Variants of a minibinder against RNA polymerase sigma-70 factor

The target is RNA polymerase sigma-70 factor from Bacteroidaceae.

Target sequence: MNHTVEDLSLFNALRQGDANSFDHLFRRYYPMLCAYAHRLVSLEDAEEIVQEVMLWLWENRGDLIIESSLNQYLFKMTYRRVLNHLTREQVKTKAEAAFYERTQAALCEVDYGRFEELDRKIKEAMAALPDSYREAFVMHRFKELSYKEIAEVLDVSPQTVAYRIQQALKLLRVSLKDYLPMLVWLVG

Starting binder: SDQWAVLTMILLFSQAMSERVNEIARRYGATEEERRSALAKIDALAREADARARAGGTSREFAELFRRFLSEGFAVMRELKRLGLANQ

This is the structural model for those sequences.
């Protein structure tokens, strides 16, 4: 059982840049964290993950605030990184991972040709909406009329207006679903 | 019209970003306050882009405002992921 006071003393020395204290914490925690992670991943992966945790601790030592237990903090970090590792292992191929990275960079700088294609698709999708759905959507979104105002103009209930607008949005999302998944790839 | 198209893009992508913020918060352990702050930032970006589009402009200007909207929205989501990971 590790001693909370001793760990806090070592961490405080680590915060001041004491490499000996880091080495002491590393030797204390590395075997325990690896054994813990190895319950979920291979030993090779467990060692890589725990090395990343300890390196992160060193790199962020000046900004890190640990109010309770370094032991609990390091085990929690290890567990989260194991889960992230398992999720990443479900990424299918190296080519898909490289595509993901390029897509993330490209979406920070929108290609004008891609914008024009998206613009065209949205115009087509709006034109393909049923007349009653498009009418309610245009009145609400572009003319900024309330549901009550639209209901009065169209002689329908406000509930019917809400339904039409909801359906218009649903159809637009379906028509544009090939473009919306890029958000998933950018952050995942 | 190009104006209506860009306004629709802003709406749909802001909704997708908000859904993604909630997923990031759950997956990477962001706090409730961090999640709410990120949602508020997405909403503010969408409102600003909406107002700029409604002011009018050329097709090129609409492309540029949409590009900025996407770039800033993705930065919000990346920061939320970083914050969630740091809470571990």
């Amino acid at each position: 059982m590790n001693h909370t006071v001793e760990d806090l003393s070592l961490f405080n020395a680590l915060r001041q840049g004491d490499a000996n204290s880091f080495d002491h914490l590393f030797r204390r925690y590395y075997p325990m964290l690896c054994a813990y992670a190895h319950r979920l991943v291979s030993l090779e992966d467990a060692e890589e993950i725990v090395q990343e945790v300890m390196l992160w601790l060193w790199e962020n030592r000046g900004d890190l605030i640990i109010e309770s237990s370094l032991n609990q903090y390091l085990f929690k970090m290890t567990y989260r990184r194991v889960l992230n590792h398992l999720t990443r292992e479900q990424v299918k191929t190296k080519a898909e991972a490289a595509f993901y990275e390029r897509t993330q960079a490209a979406l920070c700088e929108v290609d004008y040709g891609r914008f024009e294609e998206l613009d065209r698709k949205i115009k087509e999708a709006m034109a393909a909406l049923p007349d009653s759905y498009r009418e309610a959507f245009v009145m609400h979104r572009f003319k900024e009329l309330s549901y009550k105002e639209i209901a009065e103009v169209l002689d329908v209930s406000p509930q019917t207006v809400a339904y039409r607008i909801q359906q218009a949005l649903k159809l637009l999302r379906v028509s544009l679903k090939d473009y919306l998944p890029m958000l998933v790839w950018l952050v995942g | 019209s190009d104006q209506w198209a860009v306004l629709t893009m802003i709406l749909l992508f802001s909704q997708a970003m908000s859904e993604r913020v909630n997923e990031i918060a759950r997956r990477y352990g962001a706090t409730e306050e961090e999640r709410r702050s990120a949602l508020a930032k997405i909403d503010a970006l969408a409102r600003e882009a909406d107002a700029r589009a409604r002011a009018g402009g050329t097709s090129r200007e609409f492309a540029e405002l949409f590009r900025r909207f996407l770039s800033e929205g993705f930065a919000v989501m990346r920061e939320l992921k970083r914050l969630g990971l740091a809470n571990q």

All structures and binding outcomes here are computed predictions, with no measured affinities behind them.

Q: What follows from A63→R/Q88→R, in the binder's third helix and at its tail?

A: Computed binding stays about level, and the starting design remains the running best. A63 lies against target Y112 and F115, whereas R63 keeps F115 and trades Y112 for a salt bridge to target E116. The pose shifts and binder V6 leaves F115, perhaps offsetting the new bridge. Position 88 has no lasting contact either way.

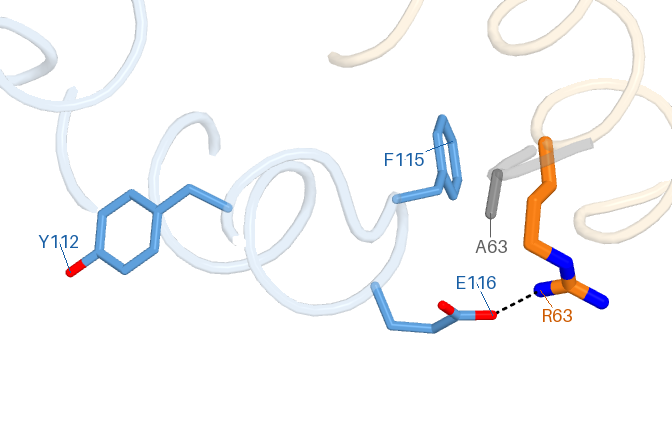
A63→R near target Y112, F115 and E116, with the old side chain gray, the new one orange and target residues blue. The close-ups each come from a single predicted structure, whose polar contacts are dashed; the text follows the consensus of the predictions, so the two can differ.

Q: How does L11→P/D50→N, in the first and second helices, fare?

A: It brings a large predicted loss. L11 normally rests on target F137, R141 and L169, and D50 forms a salt bridge with R141. The variant cannot be placed reliably. Proline may disrupt the helix and asparagine lacks the charge, but their effects cannot be separated.

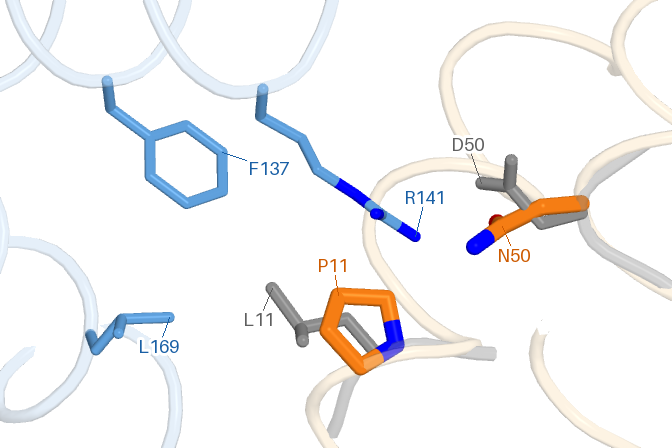
L11→P/D50→N overlaid on the earlier pose, with target F137, R141 and L169.

Q: What about F13→D/E19→S, both in the first helix?

A: Computed binding goes down sharply, leaving no dependable pose. F13 sits against target L180 and L183, while E19 only grazes target R173. Putting a charge among leucines is the likelier cause.

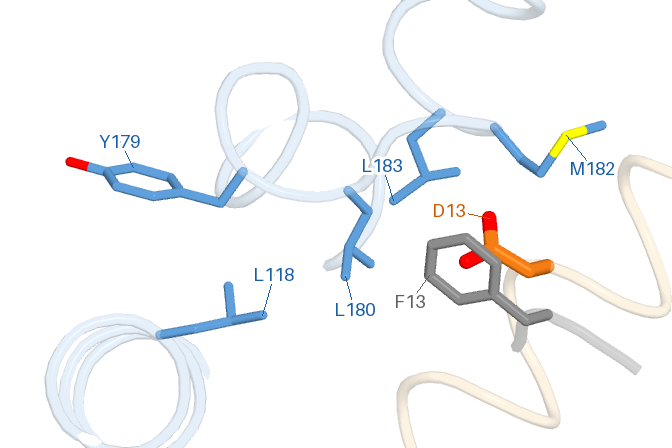
F13→D among target L118, Y179, L180, M182 and L183.

Q: What does F66→L/M77→L do in the third helix?

A: This variant is less likely to bind, by the model, and its placement is uncertain. F66 meets target F115 and L118, and M77 just reaches target V187. A leucine may be too small to replace the ring at 66.

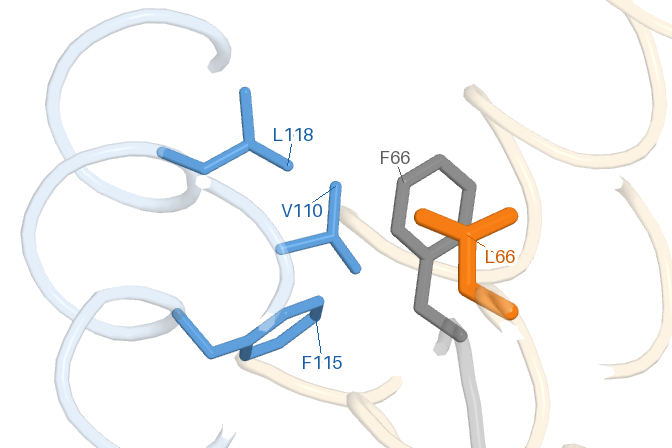
F66→L beside target V110, F115 and L118.

Q: How does the first helix respond to L11→Y/R20→V?

A: The result is a predicted loss, without a trustworthy pose. Tyrosine may crowd the space L11 fills among target F137, R141 and L169. Valine's side chain also cannot reproduce R20's hydrogen bond to the backbone of target V184.

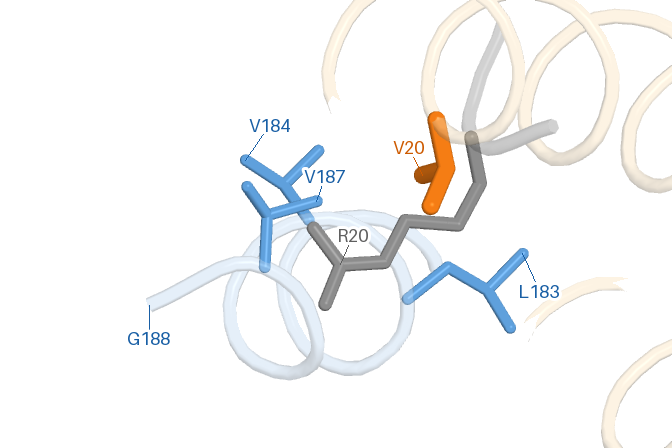
R20→V near target L183, V184, V187 and G188.

Q: And A5→W/F13→M, in the same helix?

A: Computed binding falls steeply, and no clear pose emerges. Tryptophan may not fit where A5 meets target K123, and flexible methionine may be a poor substitute for F13's ring against target L180 and L183. Either could be responsible.

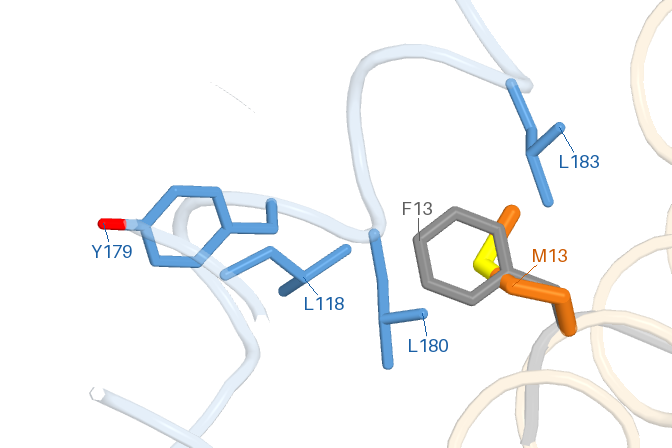
F13→M overlaid on the earlier pose, with target L118, Y179, L180 and L183.

Q: What comes of W4→I/R67→N, in the first and third helices?

A: A predicted gain makes this the running best. W4 touches target V138 and F142, while I4 keeps only F142. R67 skims target C108 and V110, while N67 has no stable partner. These reduced contacts do not explain the gain, though an accompanying shift in pose may seat the binder better.

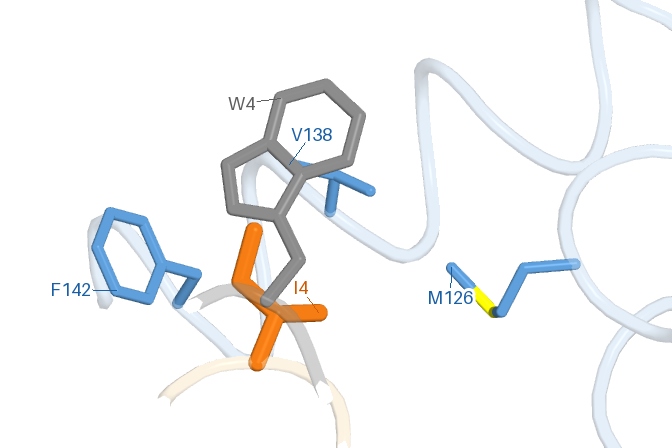
W4→I beside target M126, V138 and F142.

Q: How does F13→I/D50→K, in the first and second helices, compare?

A: By the model it is far less likely to bind, and its pose is unresolved. Branched isoleucine may fit poorly where F13 meets target L180. Lysine replaces D50's salt bridge partner charge with one that should repel target R141.

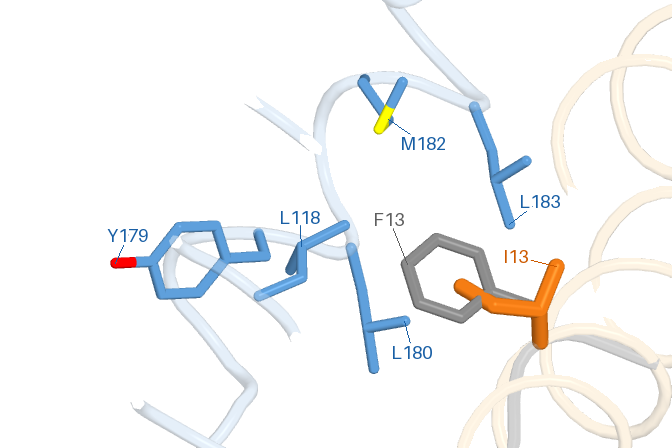
F13→I overlaid on the earlier pose, with target L118, Y179, L180, M182 and L183.

Q: What happens with R20→Q/F74→V, in the first and third helices?

A: Computed binding goes up, and both mutations join the running best. Q20 lies against target V184, as R20 does before it. V74 keeps F74's contact with target L186 but gives up L183, and binder R78 now reaches target V187. Smaller side chains may let this target helix settle closer, though neither mutation can be credited alone.

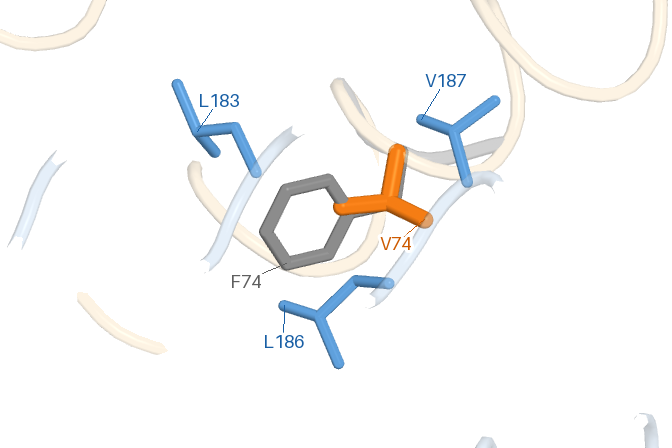
F74→V with target L183, L186 and V187, the old binder overlaid on the new pose.

Q: What is the effect of R60→A/F62→Y, early in the third helix?

A: Predicted binding hardly moves, so the running best stands. A60 loses the arginine's contact with target Y112 and only brushes M32, while Y62 draws away from target F115. Elsewhere, binder N67 picks up Y112, binder R68 nears the like-charged target R39, and binder A5 and Q20 leave target I122 and V184. The contacts do not show why this evens out.

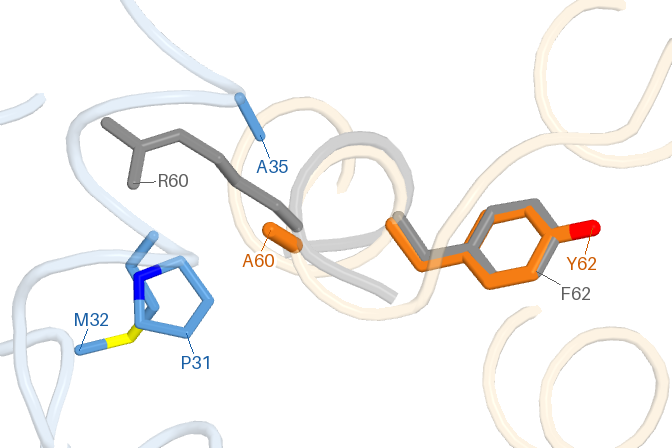
R60→A/F62→Y with target P31, M32 and A35, the old binder overlaid on the new pose.

Q: How does S59→K, also in the third helix, turn out?

A: It gives a predicted gain and becomes the running best. Serine scarcely reaches target Y112 and F115. Lysine stretches along target F115, E116 and D119, forming salt bridges with the acidic pair. That charge match apparently outweighs the nearby positive target K123 and the loss of binder A5's contact with target I122 and binder F62's with F115.

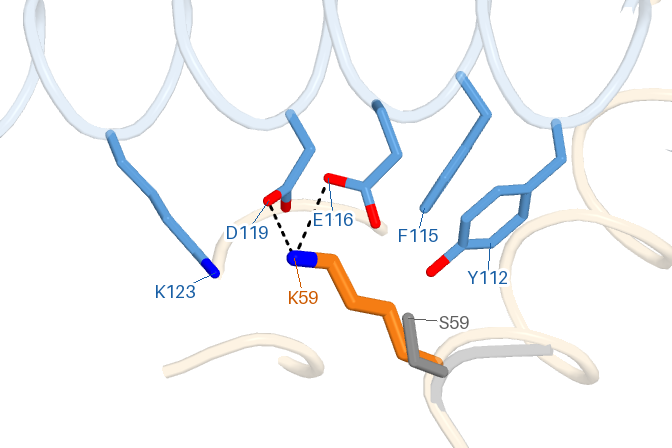
S59→K with target Y112, F115, E116, D119 and K123, the old binder overlaid on the new pose.

Q: What does M9→V do in the first helix?

A: Computed binding is about the same, and the mutation is not kept. Methionine spans target F115, L118, D119 and I122, but valine reaches only I122. Binder K59 also loosens against F115 and D119. New contacts may compensate: binder F13, F62 and L70 meet target Y179, F115 and M182, respectively.

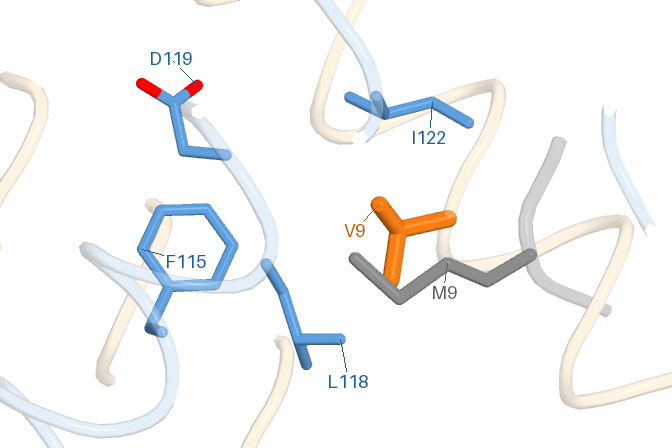
M9→V beside target F115, L118, D119 and I122.

Q: What about L11→Q/D50→A, in the first and second helices?

A: Computed binding goes down. Q11 stays against target R141 and L169 and hydrogen-bonds to R141, but loses target F137. A50 gives up the salt bridge to R141, and binder R54 loses its hydrogen bond to the backbone of target F142. The added polar contact seems not to repay these losses.

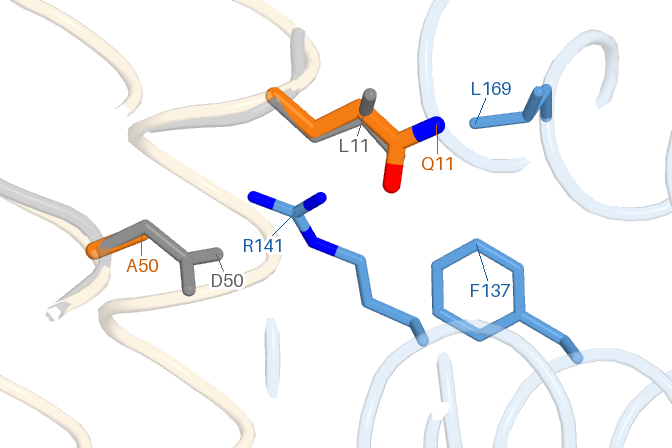
L11→Q/D50→A with target F137, R141 and L169, the old binder overlaid on the new pose.

Q: How does L7→F/K81→M, in the first and third helices, fare?

A: The model finds it less likely to bind. F7 retains the leucine's contact with target F142 and backbone hydrogen bond to target R141. M81 exchanges a hydrogen bond to the backbone of target G188 for contacts with target A95 and F99. The binder shifts, taking its V6 off target F115 and its V74 off target L186, which may account for the loss.

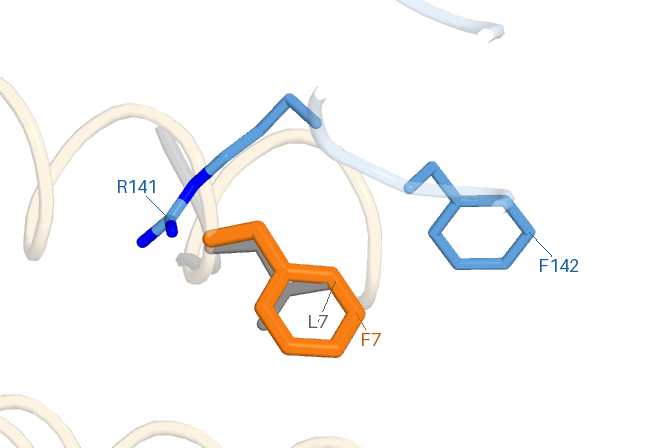
L7→F with target R141 and F142, the old binder overlaid on the new pose.

Q: What results from L12→I/N67→Y, in those same helices?

A: There is little predicted change, and neither mutation is carried forward. I12 adds target R173 and L180 to the leucine's L172 and L176. N67, which in the running best hydrogen-bonds to the backbone of target D111, gives way to a tyrosine lying along target E109, V110 and D111. Binder E64 also engages target Y112. Why the broader contact brings no gain is unclear.

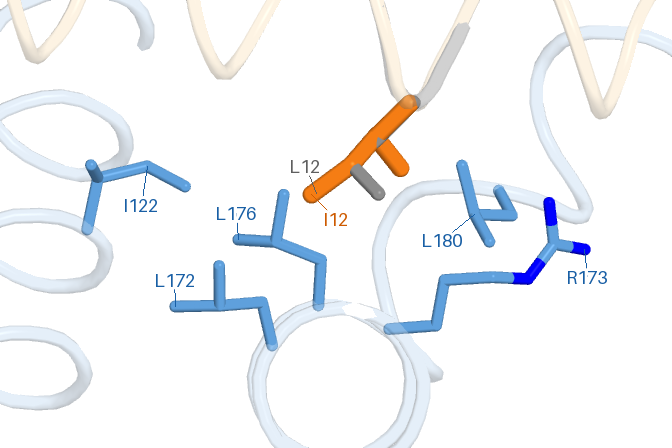
L12→I with target I122, L172, R173, L176 and L180, the old binder overlaid on the new pose.

Q: And T8→M/K59→F, again in the first and third helices?

A: This is a predicted loss. M8 keeps the threonine's contacts with target I122 and F137 and adds R141. F59 covers target Y112, F115, E116 and D119 but cannot form the lysine's salt bridges. Losing them is a plausible cause, given S59→K, although the bulkier M8 may contribute.

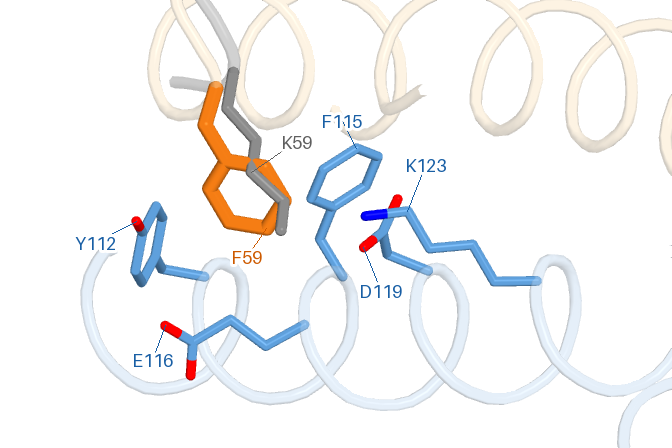
K59→F beside target Y112, F115, E116, D119 and K123.

Q: What happens with D2→F/D50→Y, in the first and second helices?

A: Computed binding drops a long way. D2 and D50 form salt bridges with target K123 and R141, respectively. In their place, F2 leans on target D119 and K123, and Y50 hydrogen-bonds to the R141 backbone. Binder L7 loses its backbone hydrogen bond to R141, and binder T8 leaves target F137. The rings appear to be poor substitutes for one or both charges.

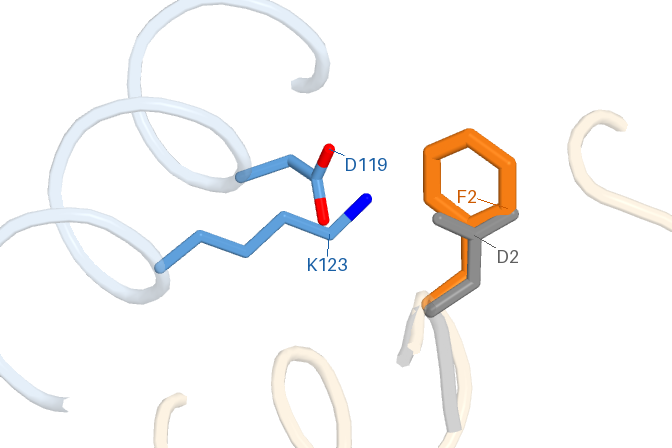
D2→F with target D119 and K123, the old binder overlaid on the new pose.

Q: What does R78→A do, late in the third helix?

A: Predicted binding holds roughly steady, leaving the running best unchanged. R78 hydrogen-bonds to the backbone of target L186 and rests on target V187, whereas alanine only grazes V187. These arginine contacts therefore seem dispensable.

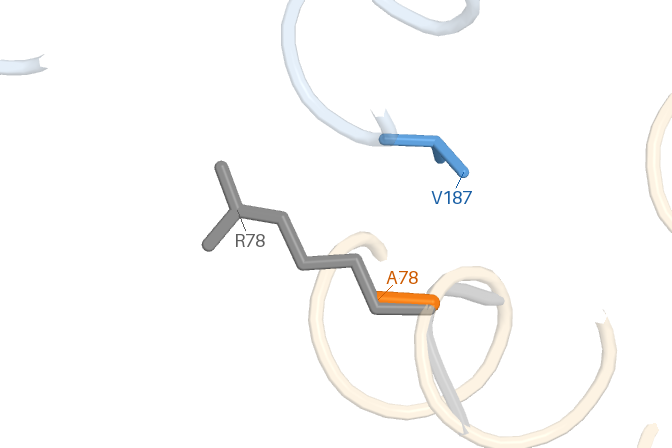
R78→A with target V187, the old binder overlaid on the new pose.

The best design overall carries W4→I/R20→Q/S59→K/R67→N/F74→V. It shows a large predicted gain over the start, with a confidently modelled interface.

Its sequence: SDQIAVLTMILLFSQAMSEQVNEIARRYGATEEERRSALAKIDALAREADARARAGGTKREFAELFNRFLSEGVAVMRELKRLGLANQ

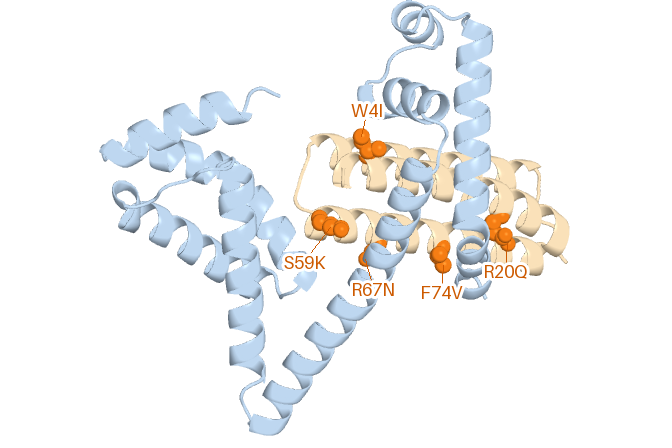
The whole final complex, with the target pale blue, the binder pale orange and side chains that differ from the start as orange spheres.

For this target, the predictions favor a hydrophobic binder face bordered by matched charges. On the binder's first helix, they favor leucine at 11 against target F137, R141 and L169, and phenylalanine at 13 against target L118 and L183. On the third, they favor phenylalanine at 66 against target F115 and L118. Every replacement at these positions comes with a predicted loss, though always alongside a second mutation. Binder positions 9 and 12 tolerate the other aliphatic side chains tried, and the smaller I4 and V74 each belong to a favored pair of mutations.

Among the charges, the clearest preference is lysine at binder position 59, facing target E116 and D119. The predictions also favor aspartate at 50 opposite target R141 and, on thinner evidence, aspartate at 2 opposite target K123. They argue against removing or reversing those charges, putting proline in the first helix, placing polar side chains at 11 or 13, and trading salt bridges for aromatic bulk.